User: What surface does this antibody Fv cover on its target, a glyoxylase family protein from Flavobacteriaceae?

Target: MIKRDTVMRVGRPTDHLEEITKMYVEGLGFEVIGGFDGHSNFSGRMVGHPKHHYHLEFTTHTNEKAGRAPSLENLLIFYVSNETEYKNAISRISNSGFKKVKSFNPYWEGGAQTFEDLDGYRVVINNGESPF

Starting Fv: VH: QVQLQQSDAELVKPGASVKISCKASGYPYDIFMIHWVKQKPEQGLEWIGYIVNGIPLLKYNEKFKGKATLTADKSSSTAYMQLNSLTSEDSAVYFCKMLAVGYWGQGTTLTVSS VL: DIVMTQSQKFMSTSLGNRVSVTCKASQNVFNDLAWFQQKPGQSPKTLIYSASKRDSGVPDRFTGSGSGTDFTLTINNVQSEDLAEYFCQQYEEYPLTFGGGTKLEIK

Co-folded model of the target and the binder:
């Protein structure tokens, strides 16, 4: 059963393993908590905070191209309700190679900003609390 | 059992350089962030910087730019910190630590003495 | 740089008592606050992360509280092995910064 304290890993393919890792470390303030090279034709980099309930893993494959995001709606959404923290998050992500973009889903145009990484995947920084 | 094993204590003369090592074992990954910290007797701790073992990503505290040089060797799971132009102010215990909040090495005592 | 202040450099107590170690940040660090224990002659050991979450293997008698700029480490039912120096550390922004430490003595 997926329980309240079960850790979630979000996997994301990339052809630009080192560059994408740097973007998320510098842009979102994550640490590189793990990584590997050359396991069954994959290399990976895990970014996040130690002991957190989630982290990201970027992977690249030796023989297969990851390509770009399959749609404009592959989102990671971070709820940052504190105003100072929100402004700091926006400043940080804006200075790390992410491109500010208009959200495809107009829901995220109010009280949030959408950013696209070098692979076309998107991050939403929302200035509100999670509704749940 | 994750361990960060640091090199032995050093006694050096002013003006010299020293290179302190930090070898990781027992961690299930080869690539991770290592921080370096200075502790002087009866004083607090100072963050020197971080390096990610295995990729070219690092950051220095401005106070230590020019004093410290961080490198790493992925194949041996070892991070290094070189300290240059040593003075008595560099006498301290130096720690490596895994991640901002994580495992600590045992420390390396550096004594700079004429 | 964020200045972390531990106003008490020394504290003395008896076995079984409750003690509180305080830490103040010069600006908001939210919950990005850790507490470390350093016993004489040893390296630091993480006690608390995210202001209030105990690290693996840390006894329940250690609790962290506070957020923003004011933080407290509380040690309930002090034991002889709690003789140590206690440091706070913020990790909201670089450079990472540490409190000056509080030495706990047991009478």
């Amino acid at each position: 059963m997926i329980k309240r304290d079960t850790v979630m890993r979000v996997g994301r393919p990339t052809d630009h393993l080192e560059e994408i890792t740097k973007m998320y470390v510098e842009g979102l303030g994550f640490e590189v908590i793990g990584g590997f090279d050359g396991h069954s034709n994959f290399s990976g980099r895990m970014v996040g905070h130690p002991k957190h309930h989630y982290h990201l893993e970027f992977t690249t494959h030796t023989n297969e191209k990851a390509g770009r995001a399959p749609s404009l709606e592959n989102l990671l959404i971070f709820y940052v309700s504190n105003e100072t923290e929100y402004k700091n998050a926006i400043s940080r992500i804006s200075n790390s190679g992410f491109k500010k973009v208009k959200s495809f889903n107009p829901y995220w145009e109010g009280g949030a900003q959408t950013f696209e990484d070098l692979d076309g995947y998107r991050v939403v920084i929302n200035n509100g609390e999670s509704p749940f | 059992q994750v361990q960060l094993q640091q090199s032995d204590a050093e006694l050096v003369k002013p003006g010299a350089s020293v290179k302190i090592s930090c070898k990781a074992s027992g961690y299930p990954y080869d690539i991770f962030m290592i921080h370096w910290v200075k502790q002087k007797p009866e004083q607090g701790l100072e963050w020197i910087g971080y390096i990610v073992n295995g990729i070219p990503l690092l950051k220095y505290n401005e106070k230590f730019k020019g004093k410290a040089t961080l490198t790493a060797d992925k194949s041996s799971s070892t991070a290094y910190m070189q300290l240059n132009s040593l003075t008595s102010e560099d006498s301290a215990v130096y720690f490596c630590k895994m991640l901002a909040v994580g495992y600590w090495g045992q420390g390396t005592t550096l004594t700079v003495s004429s | 740089d964020i200045v972390m202040t531990q106003s008490q450099k020394f504290m003395s107590t008896s076995l079984g008592n409750r003690v509180s170690v305080t830490c103040k940040a010069s600006q908001n660090v939210f919950n990005d606050l850790a507490w470390f224990q350093q016993k004489p002659g040893q390296s630091p050991k993480t006690l608390i992360y995210s202001a209030s979450k105990r690290d693996s293997g840390v006894p329940d008698r250690f609790t962290g509280s506070g957020s923003g700029t004011d933080f407290t480490l509380t040690i309930n039912n002090v034991q002889s092995e709690d003789l140590a120096e206690y440091f706070c550390q913020q990790y909201e922004e670089y450079p990472l910064t540490f409190g000056g430490g509080t030495k706990l003595e047991i009478k």

Expert: It covers the target's strand residues from Glu31 to Asp37, a helix carrying Glu18 and Lys22, and a loop bearing Pro50 and Lys51. All structures and binding effects here are computed, not measured. Numbering is sequential along each chain, and binder residues are marked VH or VL. The best candidate so far is the reference, beginning with this Fv.

User: Could VH Y27I and F32Y with VL S56Y cost the binder some grip?

Expert: Yes, the predicted grip loosens. VH Ile27 lacks the tyrosine's hydrogen bond to the Ile33 backbone, and neither new tyrosine finds a firm contact. VH Tyr29 also slips off Gly35 and Met46, suggesting a disturbed CDR-H1.

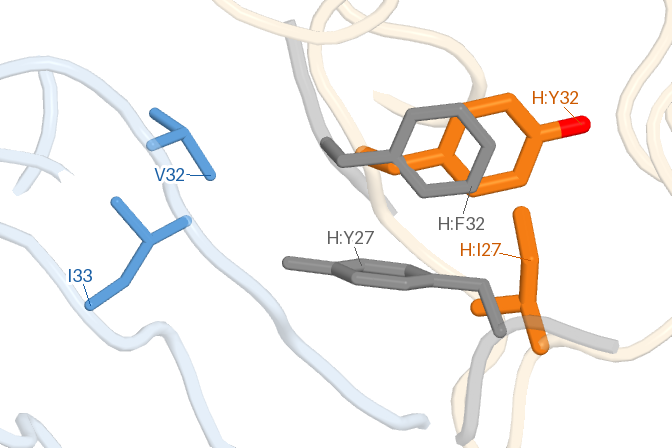
VH F32Y and Y27I near target Val32 and Ile33, with old side chains gray, new ones orange and target residues blue. Only one of the repeated predictions is pictured each time, with dashes for its possible hydrogen bonds; the text goes by what most predictions agree on, which may be fewer bonds.

User: How's binding affected by VH Y27S, I31M, L99M and A100P?

Expert: Very negatively, the prediction says, and no reliable pose emerges. In the reference, VH Ile31 pairs with the Gly35 backbone and the VH Ala100 backbone bonds to Glu31. Proline has no amide hydrogen to donate, a possible but unisolated cause.

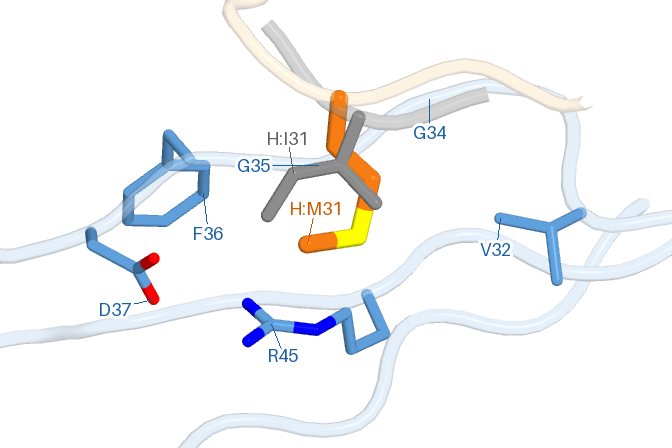
VH I31M with target Val32, Gly34 to Asp37, and Arg45.

User: Would the VH V52L, VL F30L variant be preferred over the reference?

Expert: No, the reference is predicted to bind better. VH Leu52 still rests on Val32, but VL Leu30 loses the phenylalanine's packing against Asn82 and Glu85, perhaps for lack of reach.

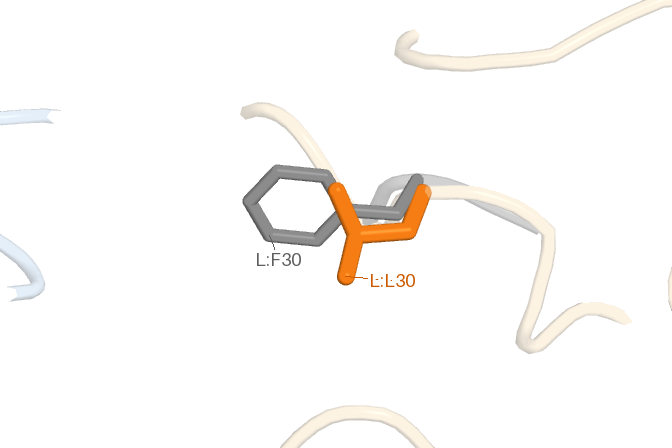
VL F30L, with the old binder overlaid on the new pose and no target residue close enough to draw.

User: How would VL Y49R and D55S change engagement?

Expert: They weaken it in the model. VL Ser55 gives up the aspartate's salt bridge to Lys51. VL Arg49 packs on that lysine as tyrosine does, but brings a positive charge that probably suits it poorly.

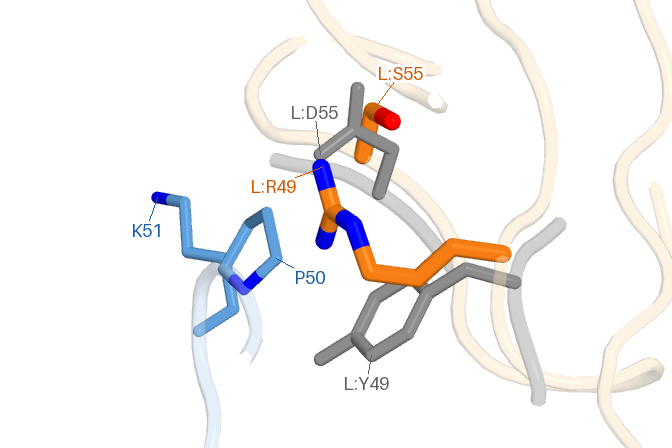
VL Y49R and D55S beside target Pro50 and Lys51.

User: True or false: VH D30S, A100S and V101I would outperform the reference.

Expert: True, as predicted, and this becomes the reference. VH Ser30 gains a backbone hydrogen bond with Gly35, which the aspartate only grazes. VH Ser100 keeps its backbone bond to Glu31 and adds one through its hydroxyl, while the longer VH Ile101 reaches Pro50. Any of these may contribute.

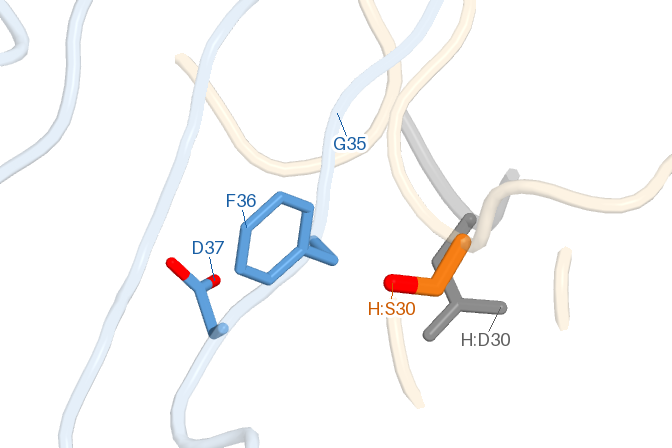
VH D30S beside target Gly35, Phe36 and Asp37.

User: Could VH Y27F and M33K with VL N28L and F30W cost some grip?

Expert: Yes, the modelled grip loosens sharply. VH Phe27 trades the Ile33 hydrogen bond for packing on Gly34. VH Lys33 forms a salt bridge with Glu31 but lacks methionine's contact with Val32. VL Trp30 preserves the ring's packing, and VL Leu28 sits clear. These contacts hardly explain so large a drop.

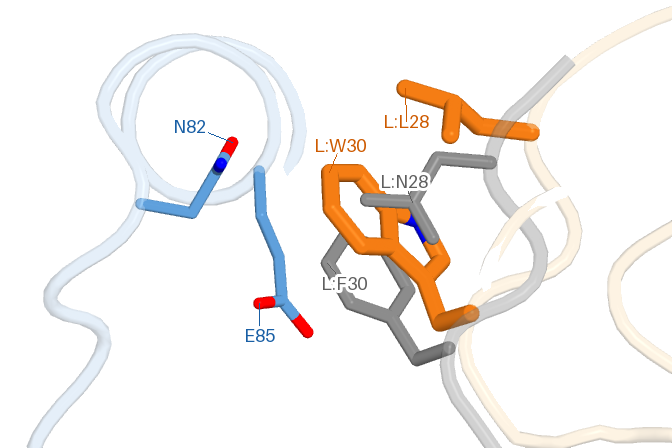
VL F30W and N28L near target Asn82 and Glu85.

User: How's binding affected by VH Y29S and L99R with VL Y49D?

Expert: Predicted binding suffers badly, despite a new salt bridge from VL Asp49 to Lys51. VH Ser29 bonds to Gly35 but loses the tyrosine's hold on Arg9 and Met46, and VH Ser30 and Ile31 lose their backbone pairing. VH Arg99 keeps Ile33 but leaves Glu31 and Pro50.

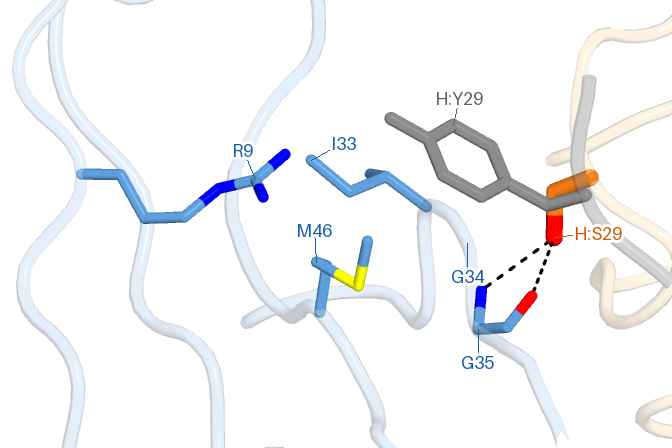
VH Y29S with target Arg9, Ile33, Gly34, Gly35 and Met46.

User: Would the VH M33E, L99N, S100A, I101V variant be preferred?

Expert: No, the computation favors the reference. VH Glu33 bonds to the Val32 backbone but puts a negative charge beside Glu31, and VH His35 loses its bond there. VH Asn99 gains hydrogen bonds while leaving Ile33. The reversions remove the hydroxyl bond to Glu31 and the isoleucine's packing on Pro50.

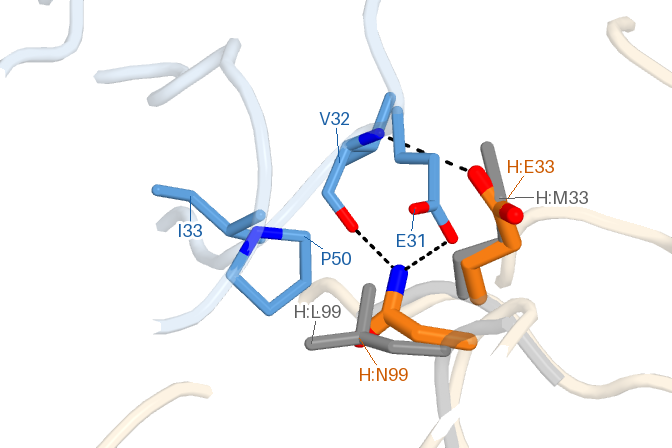
VH L99N and M33E among target Glu31, Val32, Ile33 and Pro50.

User: How would VH M33Q and P56D change engagement?

Expert: They strengthen predicted engagement, and both carry forward. Where methionine only packs, VH Gln33 hydrogen-bonds to Glu31 and the Val32 backbone, its neutral amide avoiding glutamate's repulsion. VH Asp56 forms a salt bridge and backbone bond with Lys22, where proline has no stable contact.

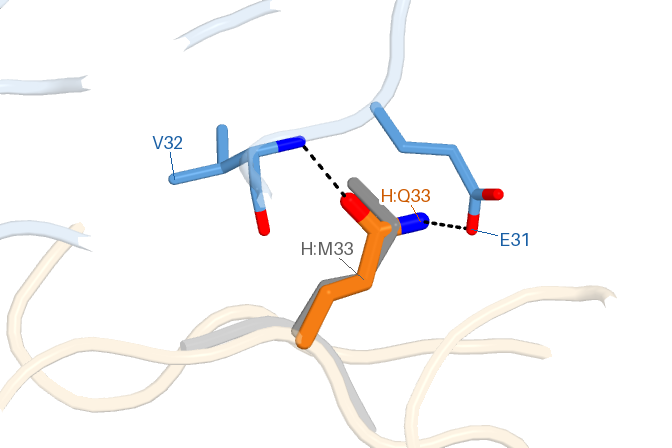
VH M33Q beside target Glu31 and Val32.

User: True or false: VH Y29R, V52F and L57M would outperform the reference.

Expert: False, they are expected to underperform badly, with no trustworthy pose. Arginine replaces the ring that bonds to Arg9 and might be repelled there. Phenylalanine might crowd Val32, and methionine replaces the leucine on Val25. The cause stays uncertain.

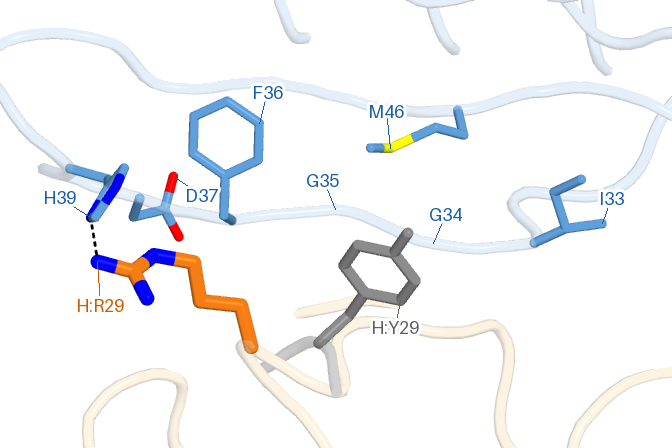
VH Y29R with target Ile33 to Asp37, His39 and Met46.

User: Could VH I55K and S100V cost some grip?

Expert: Yes, the computed grip loosens. VH Lys55 abandons the isoleucine's packing on Arg45, perhaps through repulsion, and VH Asp56 lets go of Lys22. VH Val100 retains the backbone bond to Glu31 but has no hydroxyl to offer.

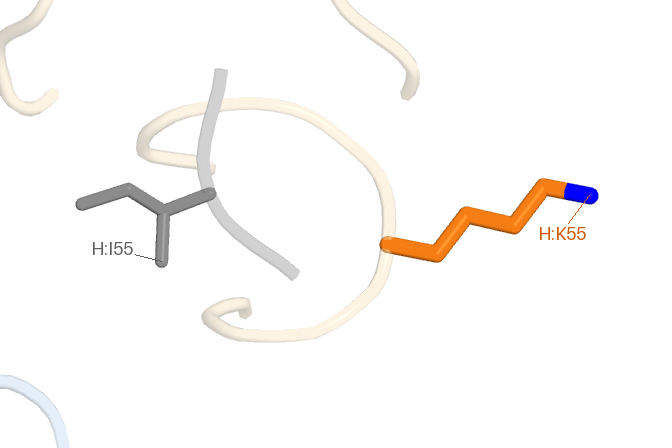
VH I55K, with the old binder overlaid on the new pose and no target residue near enough to show.

User: How's binding affected by VH Y27M and H35R?

Expert: Very negatively, by prediction. VH Met27 loses the Ile33 bond. VH Arg35 turns histidine's hydrogen bond to Glu31 into a salt bridge, but VH Gln33 loses its own bond there. The long arginine may disrupt this polar cluster.

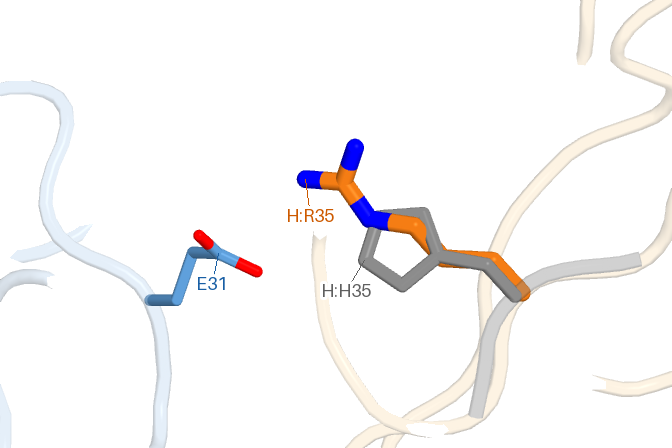
VH H35R beside target Glu31.

User: Would VH Y27G, I55M and G102D with VL N31K be preferred?

Expert: Yes, this candidate is predicted to bind better and becomes the reference. VH Asp102 adds a salt bridge to Lys51, which VH Ile101 now packs against too. Flexible VH Met55 trades Arg45 for Glu18 and Thr21 on the helix. VH Gly27 and VL Lys31 make no lasting contact, so the tyrosine's Ile33 bond is dispensable in this combination.

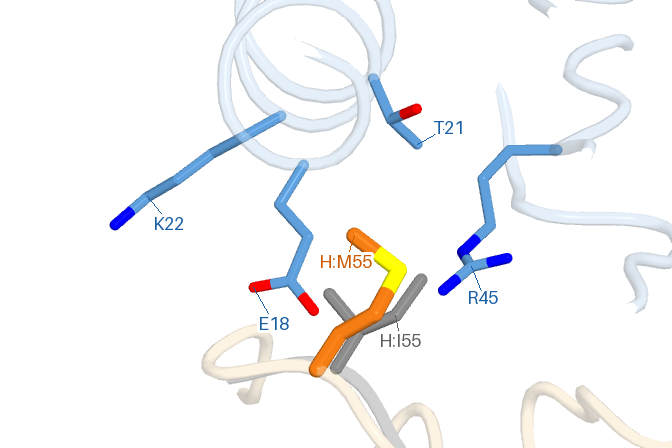
VH I55M with target Glu18, Thr21, Lys22 and Arg45.

User: How would VH Y29K and L99F change engagement?

Expert: They weaken modelled engagement. VH Lys29 merely brushes the strand, losing the tyrosine's Arg9 bond and packing. VH Phe99 keeps Ile33 and Pro50 but leaves Glu31, and its bulk may be what moves VH Ile101 off Pro50.

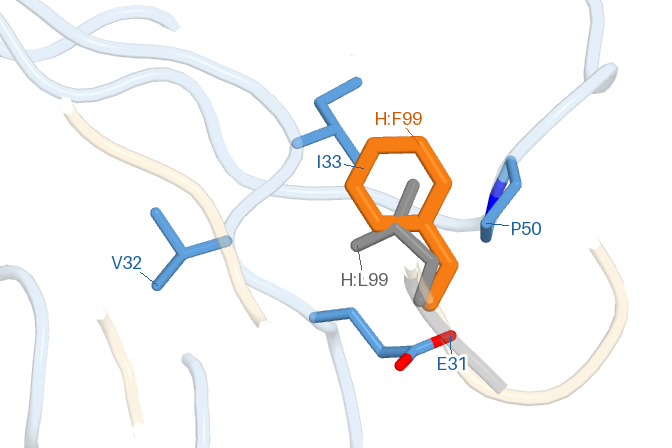
VH L99F among target Glu31, Val32, Ile33 and Pro50.

User: True or false: VH D56N, L57I and S100V with VL Y49H would outperform the reference.

Expert: False, they are predicted to underperform. VH Val100 loses all hydrogen bonding to Glu31, and VH Ile57 shifts from Val25 to Lys22. VL His49 still packs on Lys51, but the VH Asp102 salt bridge disappears. VH position 56 only skims Lys22, before and after.

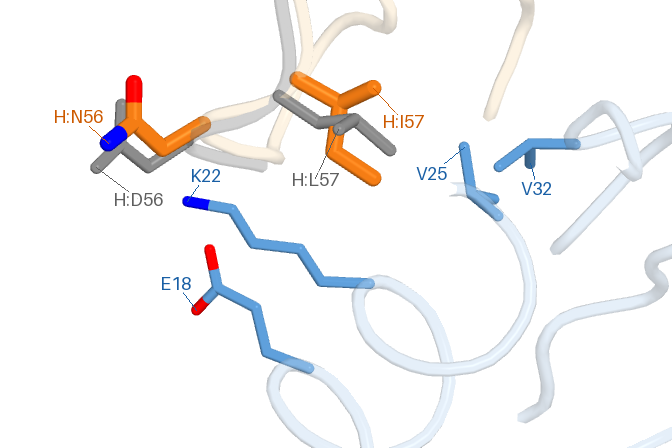
VH L57I and D56N with target Glu18, Lys22, Val25 and Val32.

User: Could VH V52L and D102L cost some grip?

Expert: Yes, the predicted grip loosens greatly. VH Leu102 swaps the Lys51 salt bridge for packing on Pro50 and Lys51. VH Leu52 stays on Val32, but VH Gln33 loses its Glu31 bond. Lost charge pairing and crowding may both matter.

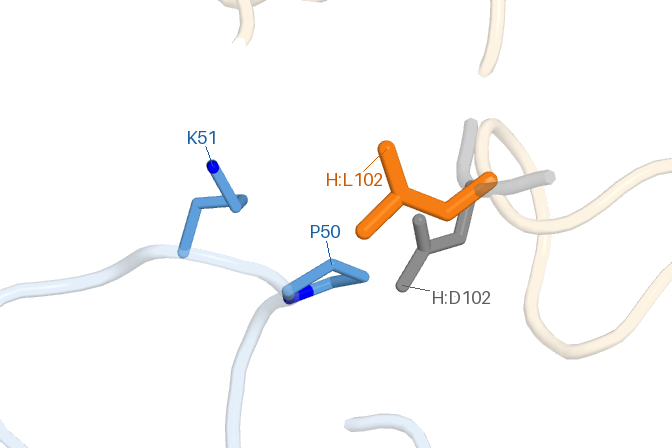
VH D102L beside target Pro50 and Lys51.

User: Which design comes out best?

Expert: The one carrying VH Y27G, D30S, M33Q, I55M, P56D, A100S, V101I and G102D with VL N31K. It is predicted to bind far better than the start, with a confidently modelled interface.

Final Fv: VH: QVQLQQSDAELVKPGASVKISCKASGGPYSIFQIHWVKQKPEQGLEWIGYIVNGMDLLKYNEKFKGKATLTADKSSSTAYMQLNSLTSEDSAVYFCKMLSIDYWGQGTTLTVSS VL: DIVMTQSQKFMSTSLGNRVSVTCKASQNVFKDLAWFQQKPGQSPKTLIYSASKRDSGVPDRFTGSGSGTDFTLTINNVQSEDLAEYFCQQYEEYPLTFGGGTKLEIK

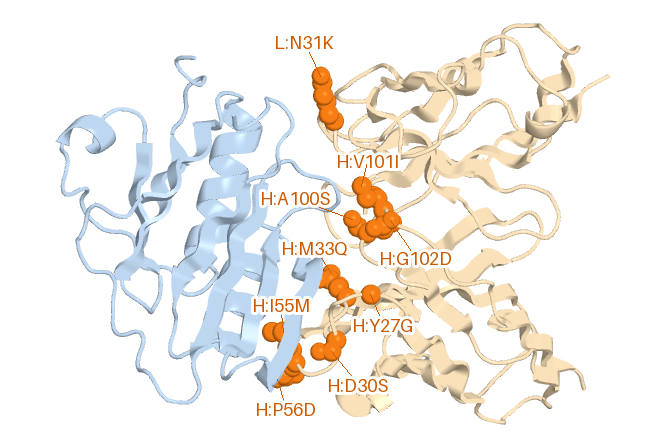
The final complex, with the target pale blue, the binder pale orange and side chains that differ from the start as orange spheres.

User: What does this target want from a binder?

Expert: The predictions favor neutral hydrogen-bond donors around Glu31, supplied by VH Gln33, His35 and Ser100. They favor backbone pairing with Gly35 through VH Ser30 and Ile31, with VH Tyr29 lying across the strand to reach Arg9. Lys51 suits the carboxylates of VH Asp102 and VL Asp55, flanked by VL Tyr49, while VH Lys74 pairs with Asp37.

Aliphatic side chains fit elsewhere: VH Leu99 and Ile101 at Pro50, VH Val52 on Val32, and VH Met55 and Leu57 on the helix. VL Phe30 supplies a ring against Asn82 and Glu85.

Since the mutations come in groups, the cautions are inferences. The predictions disfavor charged residues at VH 33 or 35, replacing VH Tyr29 or Leu99, enlarging VH Val52, and removing the acids beside Lys51. A new salt bridge seems a poor bargain when it displaces existing hydrogen bonds or packing.